User: Which surface of the target does this nanobody cover? The target is a DUF4351 domain-containing protein from Nonomuraea.

Target sequence: MGMQTYPYQGEYAESLLAEGEARGEAKGLLKILGVRGIAVPDEVRERIMACEDPAVVDGWLDRAFTVDSVEELFA

Starting nanobody: QVQLVESGGGLVQAGGSLRLSCAASGSIDTEHLYGWYRQAPGKQRELVAAILDEKLTYYADSVKGRFTISRDNAKNTVYLQMNSLKPGDTAVYYCNLAERSDGRIYHYWGQGTQVTVSS

Predicted starting complex, target first:
């Protein structure tokens, strides 16, 4: 069993894991807002789903439990 | 329709621990959010902790690091483990379930359970 090309596979795999984590958190975030009855315009939904940085989405997710509007999510 | 029954409250000395339980019965939609709220005399009800699914959690700053919300799907029960209790945690604690069904938001509340922390 030989070693495969590492640098490209590792960076690509780490990028896919980060993107998958961000997407999963974004879906949870939108579910929270939906169950709380917070209106989410289509452009805001697209912004949230397009973010590939899970740390950023995690910050939004923390606020999603308490905000009264989507504008407060990004403050 | 959903019914929520809280248990586990009581009198405890500062520094002690309690575990609250919220047993849910009935048909629950897939889009739902559990929360623990508390209300002390003369104060507004406040969100203490919330959980979406089994992993996305929220804690109020006043309880971070001391309280843990968790969910047992097999028993359809949500827990609040309360450690390092302080007199300021004295309140009636309420379990809430918010769910979205057919485009409508429904809220269900338990009866509340008293937590009293003595110094």
């Amino acid at each position: 069993m030989g070693m495969q090309t590492y640098p490209y596979q590792g960076e690509y795999a780490e990028s896919l894991l980060a993107e998958g984590e961000a997407r999963g958190e974004a879906k949870g975030l939108l579910k929270i807002l939906g169950v709380r009855g917070i209106a989410v315009p289509d452009e805001v939904r697209e912004r949230i789903m397009a973010c590939e940085d899970p740390a950023v989405v995690d910050g939004w997710l923390d606020r999603a439990f308490t905000v009264d509007s989507v504008e407060e999510l990004f403050a | 329709q959903v019914q929520l029954v809280e248990s586990g409250g009581g009198l405890v000395q500062a520094g002690g621990s309690l575990r609250l339980s919220c047993a849910a019965s009935g048909s629950i939609d897939t889009e739902h959010l559990y929360g623990w709220y508390r209300q002390a005399p003369g104060k507004q009800r406040e969100l203490v902790a919330a959980i979406l699914d089994e992993k996305l959690t929220y804690y109020a700053d006043s309880v971070k690091g001391r309280f843990t919300i968790s969910r047992d799907n097999a028993k359809n029960t949500v827990y609040l483990q309360m450690n390092s209790l302080k007199p300021g945690d004295t309140a009636v604690y309420y379990c809430n379930l918010a769910e979205r069904s057919d485009g409508r938001i429904y809220h269900y509340w338990g009866q509340g359970t008293q937590v009293t922390v003595s110094s």

Reply: It covers a helical stretch of the target from G28 to R36, plus loop residues G37, F65 and T66. Exposed nonpolar side chains, I32, V35 and F65, lie beside the positive K31 and R36. Numbering is sequential along each chain, with no antibody scheme. All structures and outcomes here are computed predictions, and real binding may differ.

User: With that design as the template, our running best, what do T30E, L56D and R100T do?

Reply: This mutant is expected to be a much weaker binder, with no reliable placement on the target. Binder L56 in CDR2 originally rests against target G28, where aspartate would put a charge on a nonpolar contact. That may hurt, but the swaps are not separated.

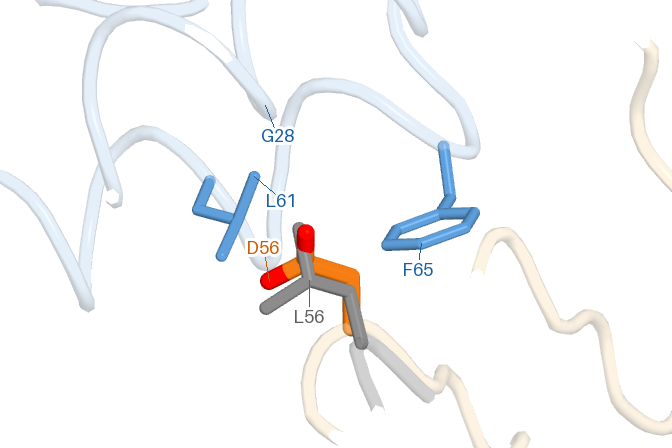
L56D near target G28, L61 and F65, with the old side chain gray, the new one orange and target residues blue. Only one of the repeated predictions is pictured each time, with dashes for its possible hydrogen bonds; only those that persist from model to model count as bonds in the text.

User: And R100P alone?

Reply: Expect a weaker binder. R100 in CDR3 only grazes target G34 and V35. Proline lies against V35, but binder L52 loses target G28. Its ring restricts the backbone and may bend the loop unfavorably.

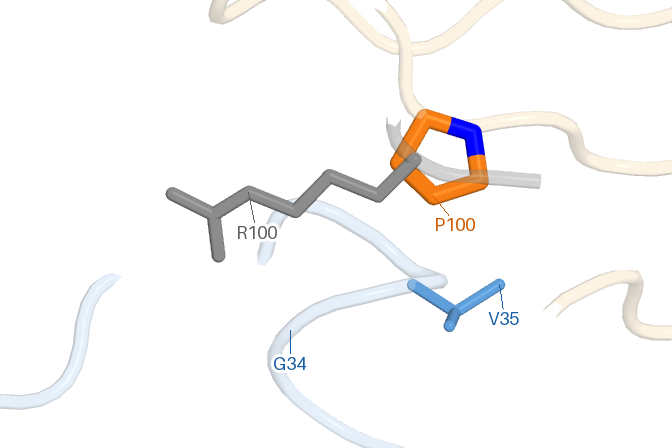
R100P beside target G34 and V35.

User: What about I105A?

Reply: It is expected to be a stronger binder and becomes the template. The CDR3 isoleucine presses on target V35 and G37, whereas alanine just brushes that stretch. Binder E31 now meets target K31, and binder L47 reaches F65 and T66, although binder D53 loses its salt bridge to K31 and L52 leaves G28. Removing bulk may let the nanobody settle better.

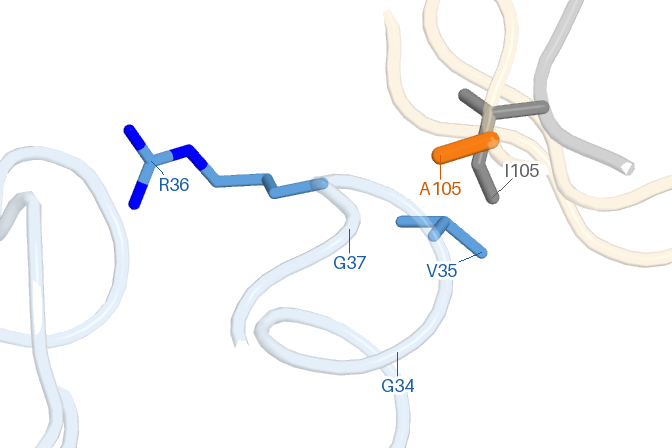
I105A beside target G34, V35, R36 and G37.

User: How do L52K, Y58V and A98Y fare?

Reply: The prediction is a much weaker binder, without a dependable docking position. Lysine would bring positive charge toward target K31, valine removes the ring covering target F65 and T66, and tyrosine adds bulk near V35. Any could be responsible.

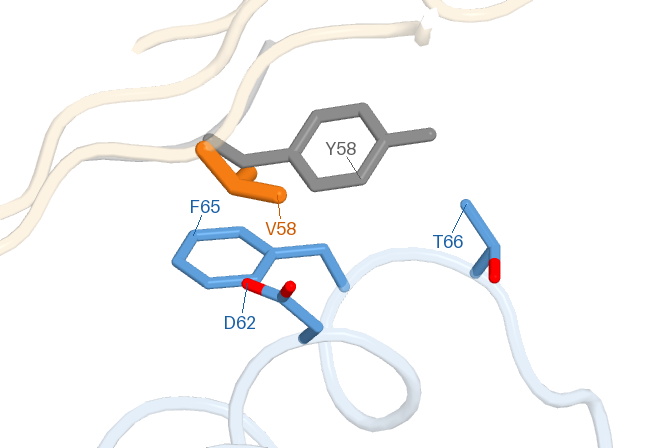
Y58V laid onto the template's pose, near target D62, F65 and T66.

User: Suppose we combine L33F, Y58E, A98T and H107T.

Reply: That too is expected to be a much weaker binder. Binder F33 in CDR1 keeps leucine's partners, target V35, R36 and F65. Binder T98 settles against V35, and T107 loses a faint touch on R36. E58 gives up target T66 and approaches the negative D62, so repulsion is a plausible, unisolated cause.

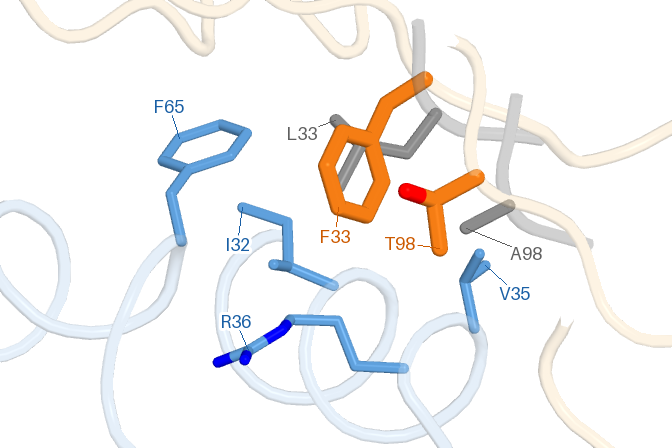
L33F and A98T with target I32, V35, R36 and F65.

User: What does Y58R do?

Reply: A weaker binder is expected. Arginine hydrogen-bonds to the backbone of target D62 and keeps F65, but loses T66, while binder L47 slips off F65. The new bond apparently cannot replace tyrosine's flat ring.

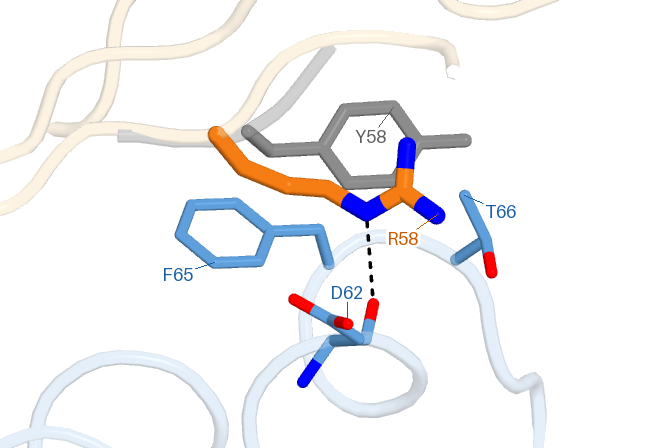
Y58R near target D62, F65 and T66.

User: And E31W?

Reply: Predicted binding is about the same, so the template stays. Tryptophan lies along target K31 as glutamate does, and binder L47 loses target T66. This CDR1 position seems not to need a negative charge.

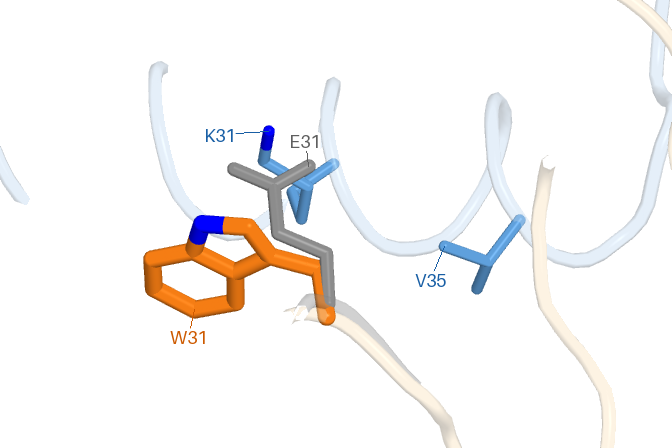
E31W beside target K31 and V35.

User: What happens with A50I, L56H, Y58L and A105N?

Reply: The mutant is expected to be a much weaker binder, and its placement is uncertain. Binder A50 and Y58 both touch target F65, so enlarging one and removing the other's ring could spoil that fit. The more polar residues at 56 and 105 may also contribute.

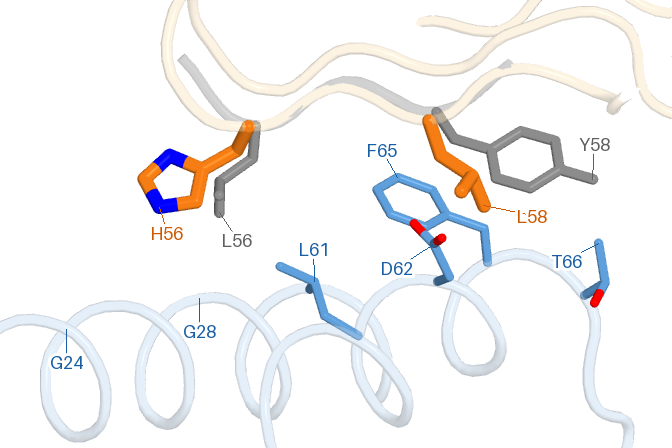
L56H and Y58L laid onto the template's pose, near target G28, L61, F65 and T66.

User: How about T57L, Y58P, E99F and H107W?

Reply: Again the expectation is a much weaker binder with no clear docking position. Proline removes the ring against target F65 and T66 and could distort the binder's strand. Large aromatics also replace residues that only skim target V35 and R36, so the blame cannot be assigned.

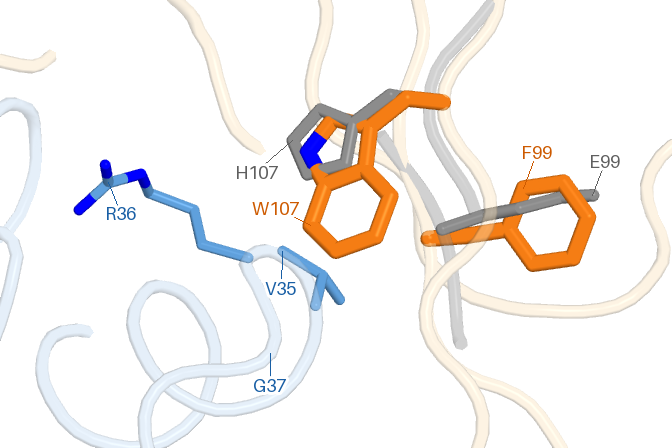
H107W and E99F laid onto the template's pose, near target V35, R36 and G37.

User: What of L33P, L52M and D53E?

Reply: Together they are expected to give a much weaker binder, with no trustworthy complex. Binder L33 spans target V35, R36 and F65, and binder L52 covers K31 and I32. Changing both may disturb the nonpolar center of the interface.

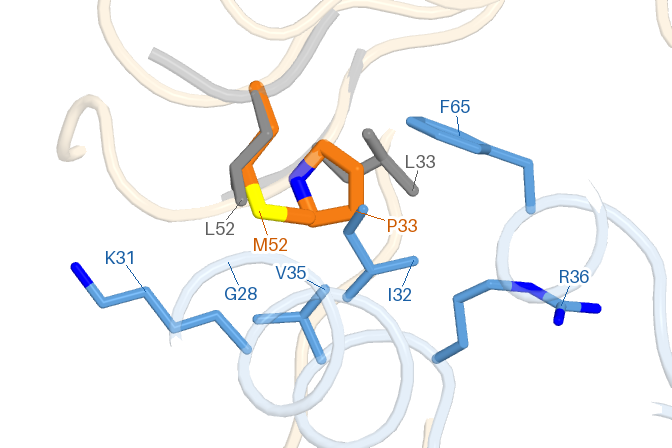
L33P and L52M laid onto the template's pose, near target K31, I32, V35 and F65.

User: And H32N, L33I and L56F?

Reply: This one is expected to be a stronger binder, and all its swaps enter the template. Binder I33 trades target R36 for I32, keeping V35 and F65. Binder F56 extends from target G28 to E25 and L61, and N32 lightly touches V35, where histidine has no steady contact. Fuller nonpolar coverage may explain the gain.

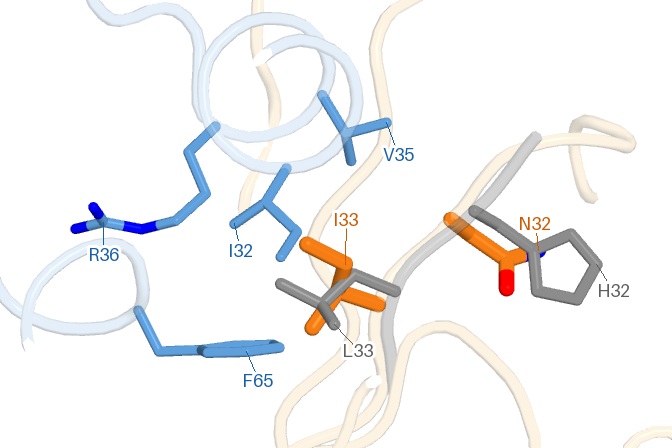
L33I and H32N with target I32, V35, R36 and F65.

User: What do A50W, E99I and R100Y do?

Reply: They are predicted to make a much weaker binder that finds no convincing position. Tryptophan may not fit where binder A50 meets target F65. Tyrosine also replaces R100, which in this template hydrogen-bonds to the backbone of target G34. Neither effect is isolated.

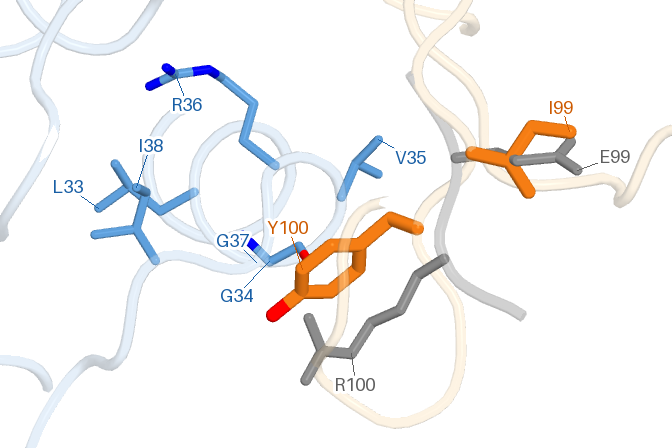
R100Y and E99I laid onto the template's pose, near target G34, V35, R36 and G37.

User: How about E31L, T57I, A98I and E99Q?

Reply: A stronger binder is expected, making this the template. Binder L31 gives up glutamate's salt bridge with target K31 but lies against both K31 and V35. Binder I98 covers V35 and R36, where alanine hardly reaches, while I57 and Q99 stay marginal. Binder R100 gains V35 and A105 gains R36. Enclosing V35 probably helps, though no single swap can be credited.

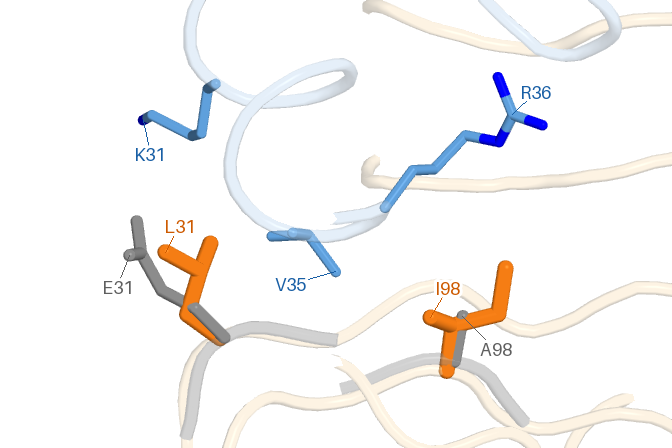
E31L and A98I with target K31, V35 and R36.

User: What does L52I do?

Reply: It is expected to be a much weaker binder. Isoleucine keeps target K31 and I32, so the local contacts do not explain the drop. Elsewhere some contacts form, but binder I33 loses target F65, Y58 loses T66 and I98 loses R36. Branching nearer the backbone may shift the whole fit.

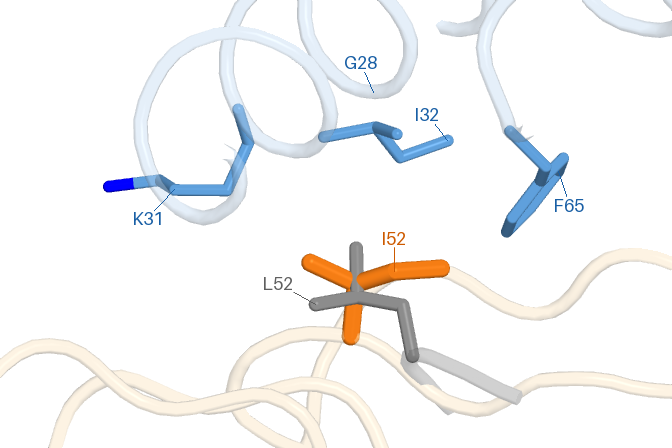
L52I among target G28, K31, I32 and F65.

User: And F56V?

Reply: The prediction is a weaker binder. Valine keeps target L61 and picks up I32 and F65, but leaves E25 and G28, while binder Y58 trades target T66 for D62. It may be too short to cover the helix surface that glycine leaves open.

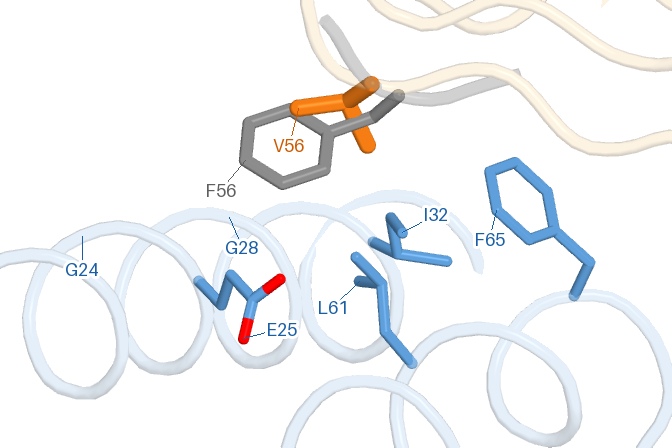
F56V near target E25, G28, I32, L61 and F65.

User: What about F56L?

Reply: It is expected to bind about as well as the template, which keeps phenylalanine. Leucine loses target E25, gains I32 and holds both G28 and L61. An aromatic ring therefore seems optional here.

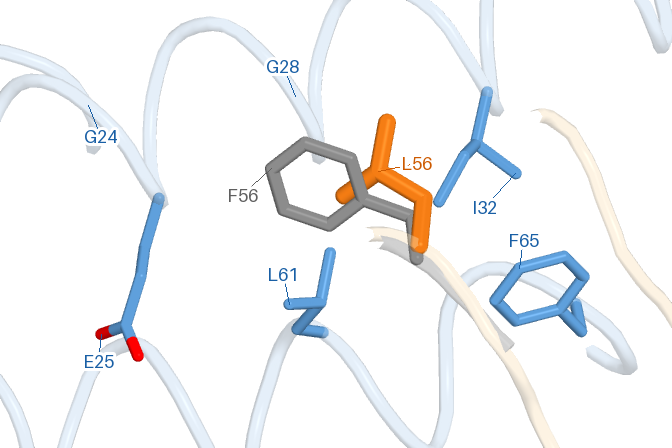
F56L near target E25, G28, I32, L61 and F65.

User: How do I33T, I51L and Y58I fare?

Reply: Expect a much weaker binder, with no reliable pose. Threonine would bring a hydroxyl among target I32, V35 and F65, and isoleucine removes the ring beside F65 and T66. Either could be costly, as could the swap at binder 51, which is only in slight contact.

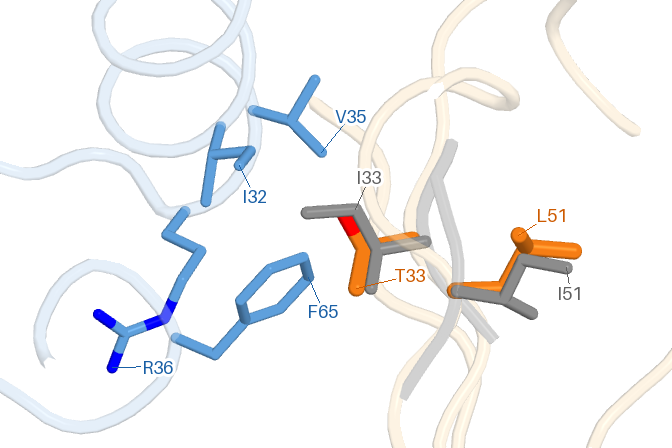
I33T and I51L laid onto the template's pose, near target I32, V35 and F65.

User: And I33L, F56I, I98L and R100Q?

Reply: This mutant is expected to be a much weaker binder. Both new leucines keep their predecessors' partners, and binder I56 trades target E25 for I32 and F65. Binder Q100 retains the hydrogen bond to target G34 but loses V35. Binder L31 also leaves V35, and Y58 leaves T66. Those losses may matter, but the contacts do not single out a swap.

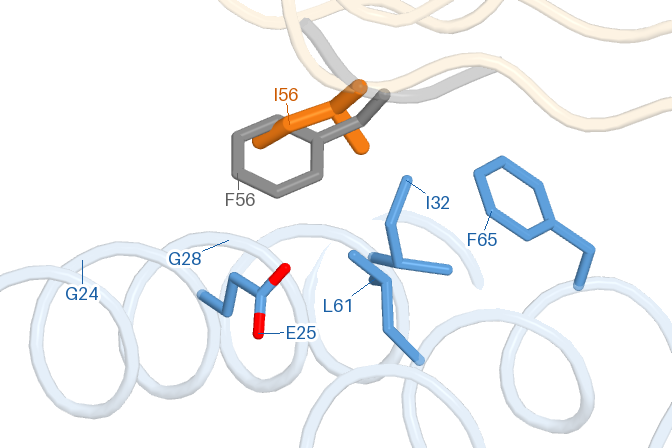
F56I near target E25, G28, I32, L61 and F65.

User: Which design comes out best?

Reply: The template carrying E31L, H32N, L33I, L56F, T57I, A98I, E99Q and I105A. It is expected to be a much stronger binder than the start, with a confidently predicted interface.

Final sequence: QVQLVESGGGLVQAGGSLRLSCAASGSIDTLNIYGWYRQAPGKQRELVAAILDEKFIYYADSVKGRFTISRDNAKNTVYLQMNSLKPGDTAVYYCNLIQRSDGRAYHYWGQGTQVTVSS

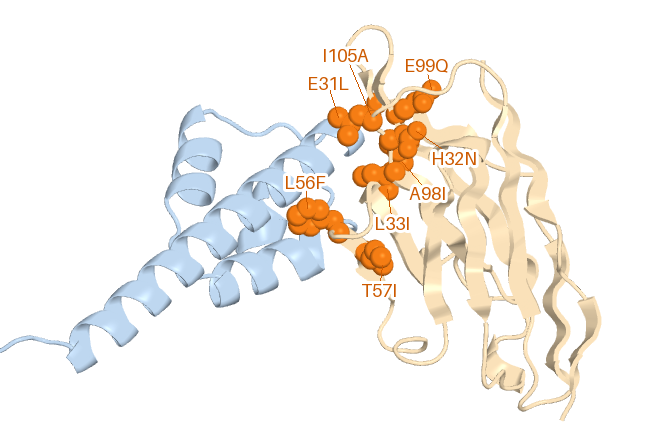
The whole final complex, with the target pale blue, the binder pale orange and side chains that differ from the start as orange spheres.

User: So what does this target want from a binder?

Reply: The predictions favor close nonpolar coverage of target I32, V35 and F65. Binder I33 touches them all, with L31 and I98 flanking V35, though these residues arrive in combinations. Leucine at 52 covers target K31 and I32, phenylalanine or leucine at 56 spans G28 and L61, and tyrosine at 58 lies on F65 and T66. Alanine suits 105 and seems worth keeping at 50, while arginine at 100 reaches the G34 backbone and V35.

They disfavor isoleucine at 52, valine at 56, arginine at 58, proline at 100 and isoleucine at 105. Every mutant that replaces Y58 or enlarges A50 is predicted to be weaker, mostly alongside other swaps. Salt bridges to target K31 appear dispensable, while side-chain shape seems to matter even between leucine and isoleucine.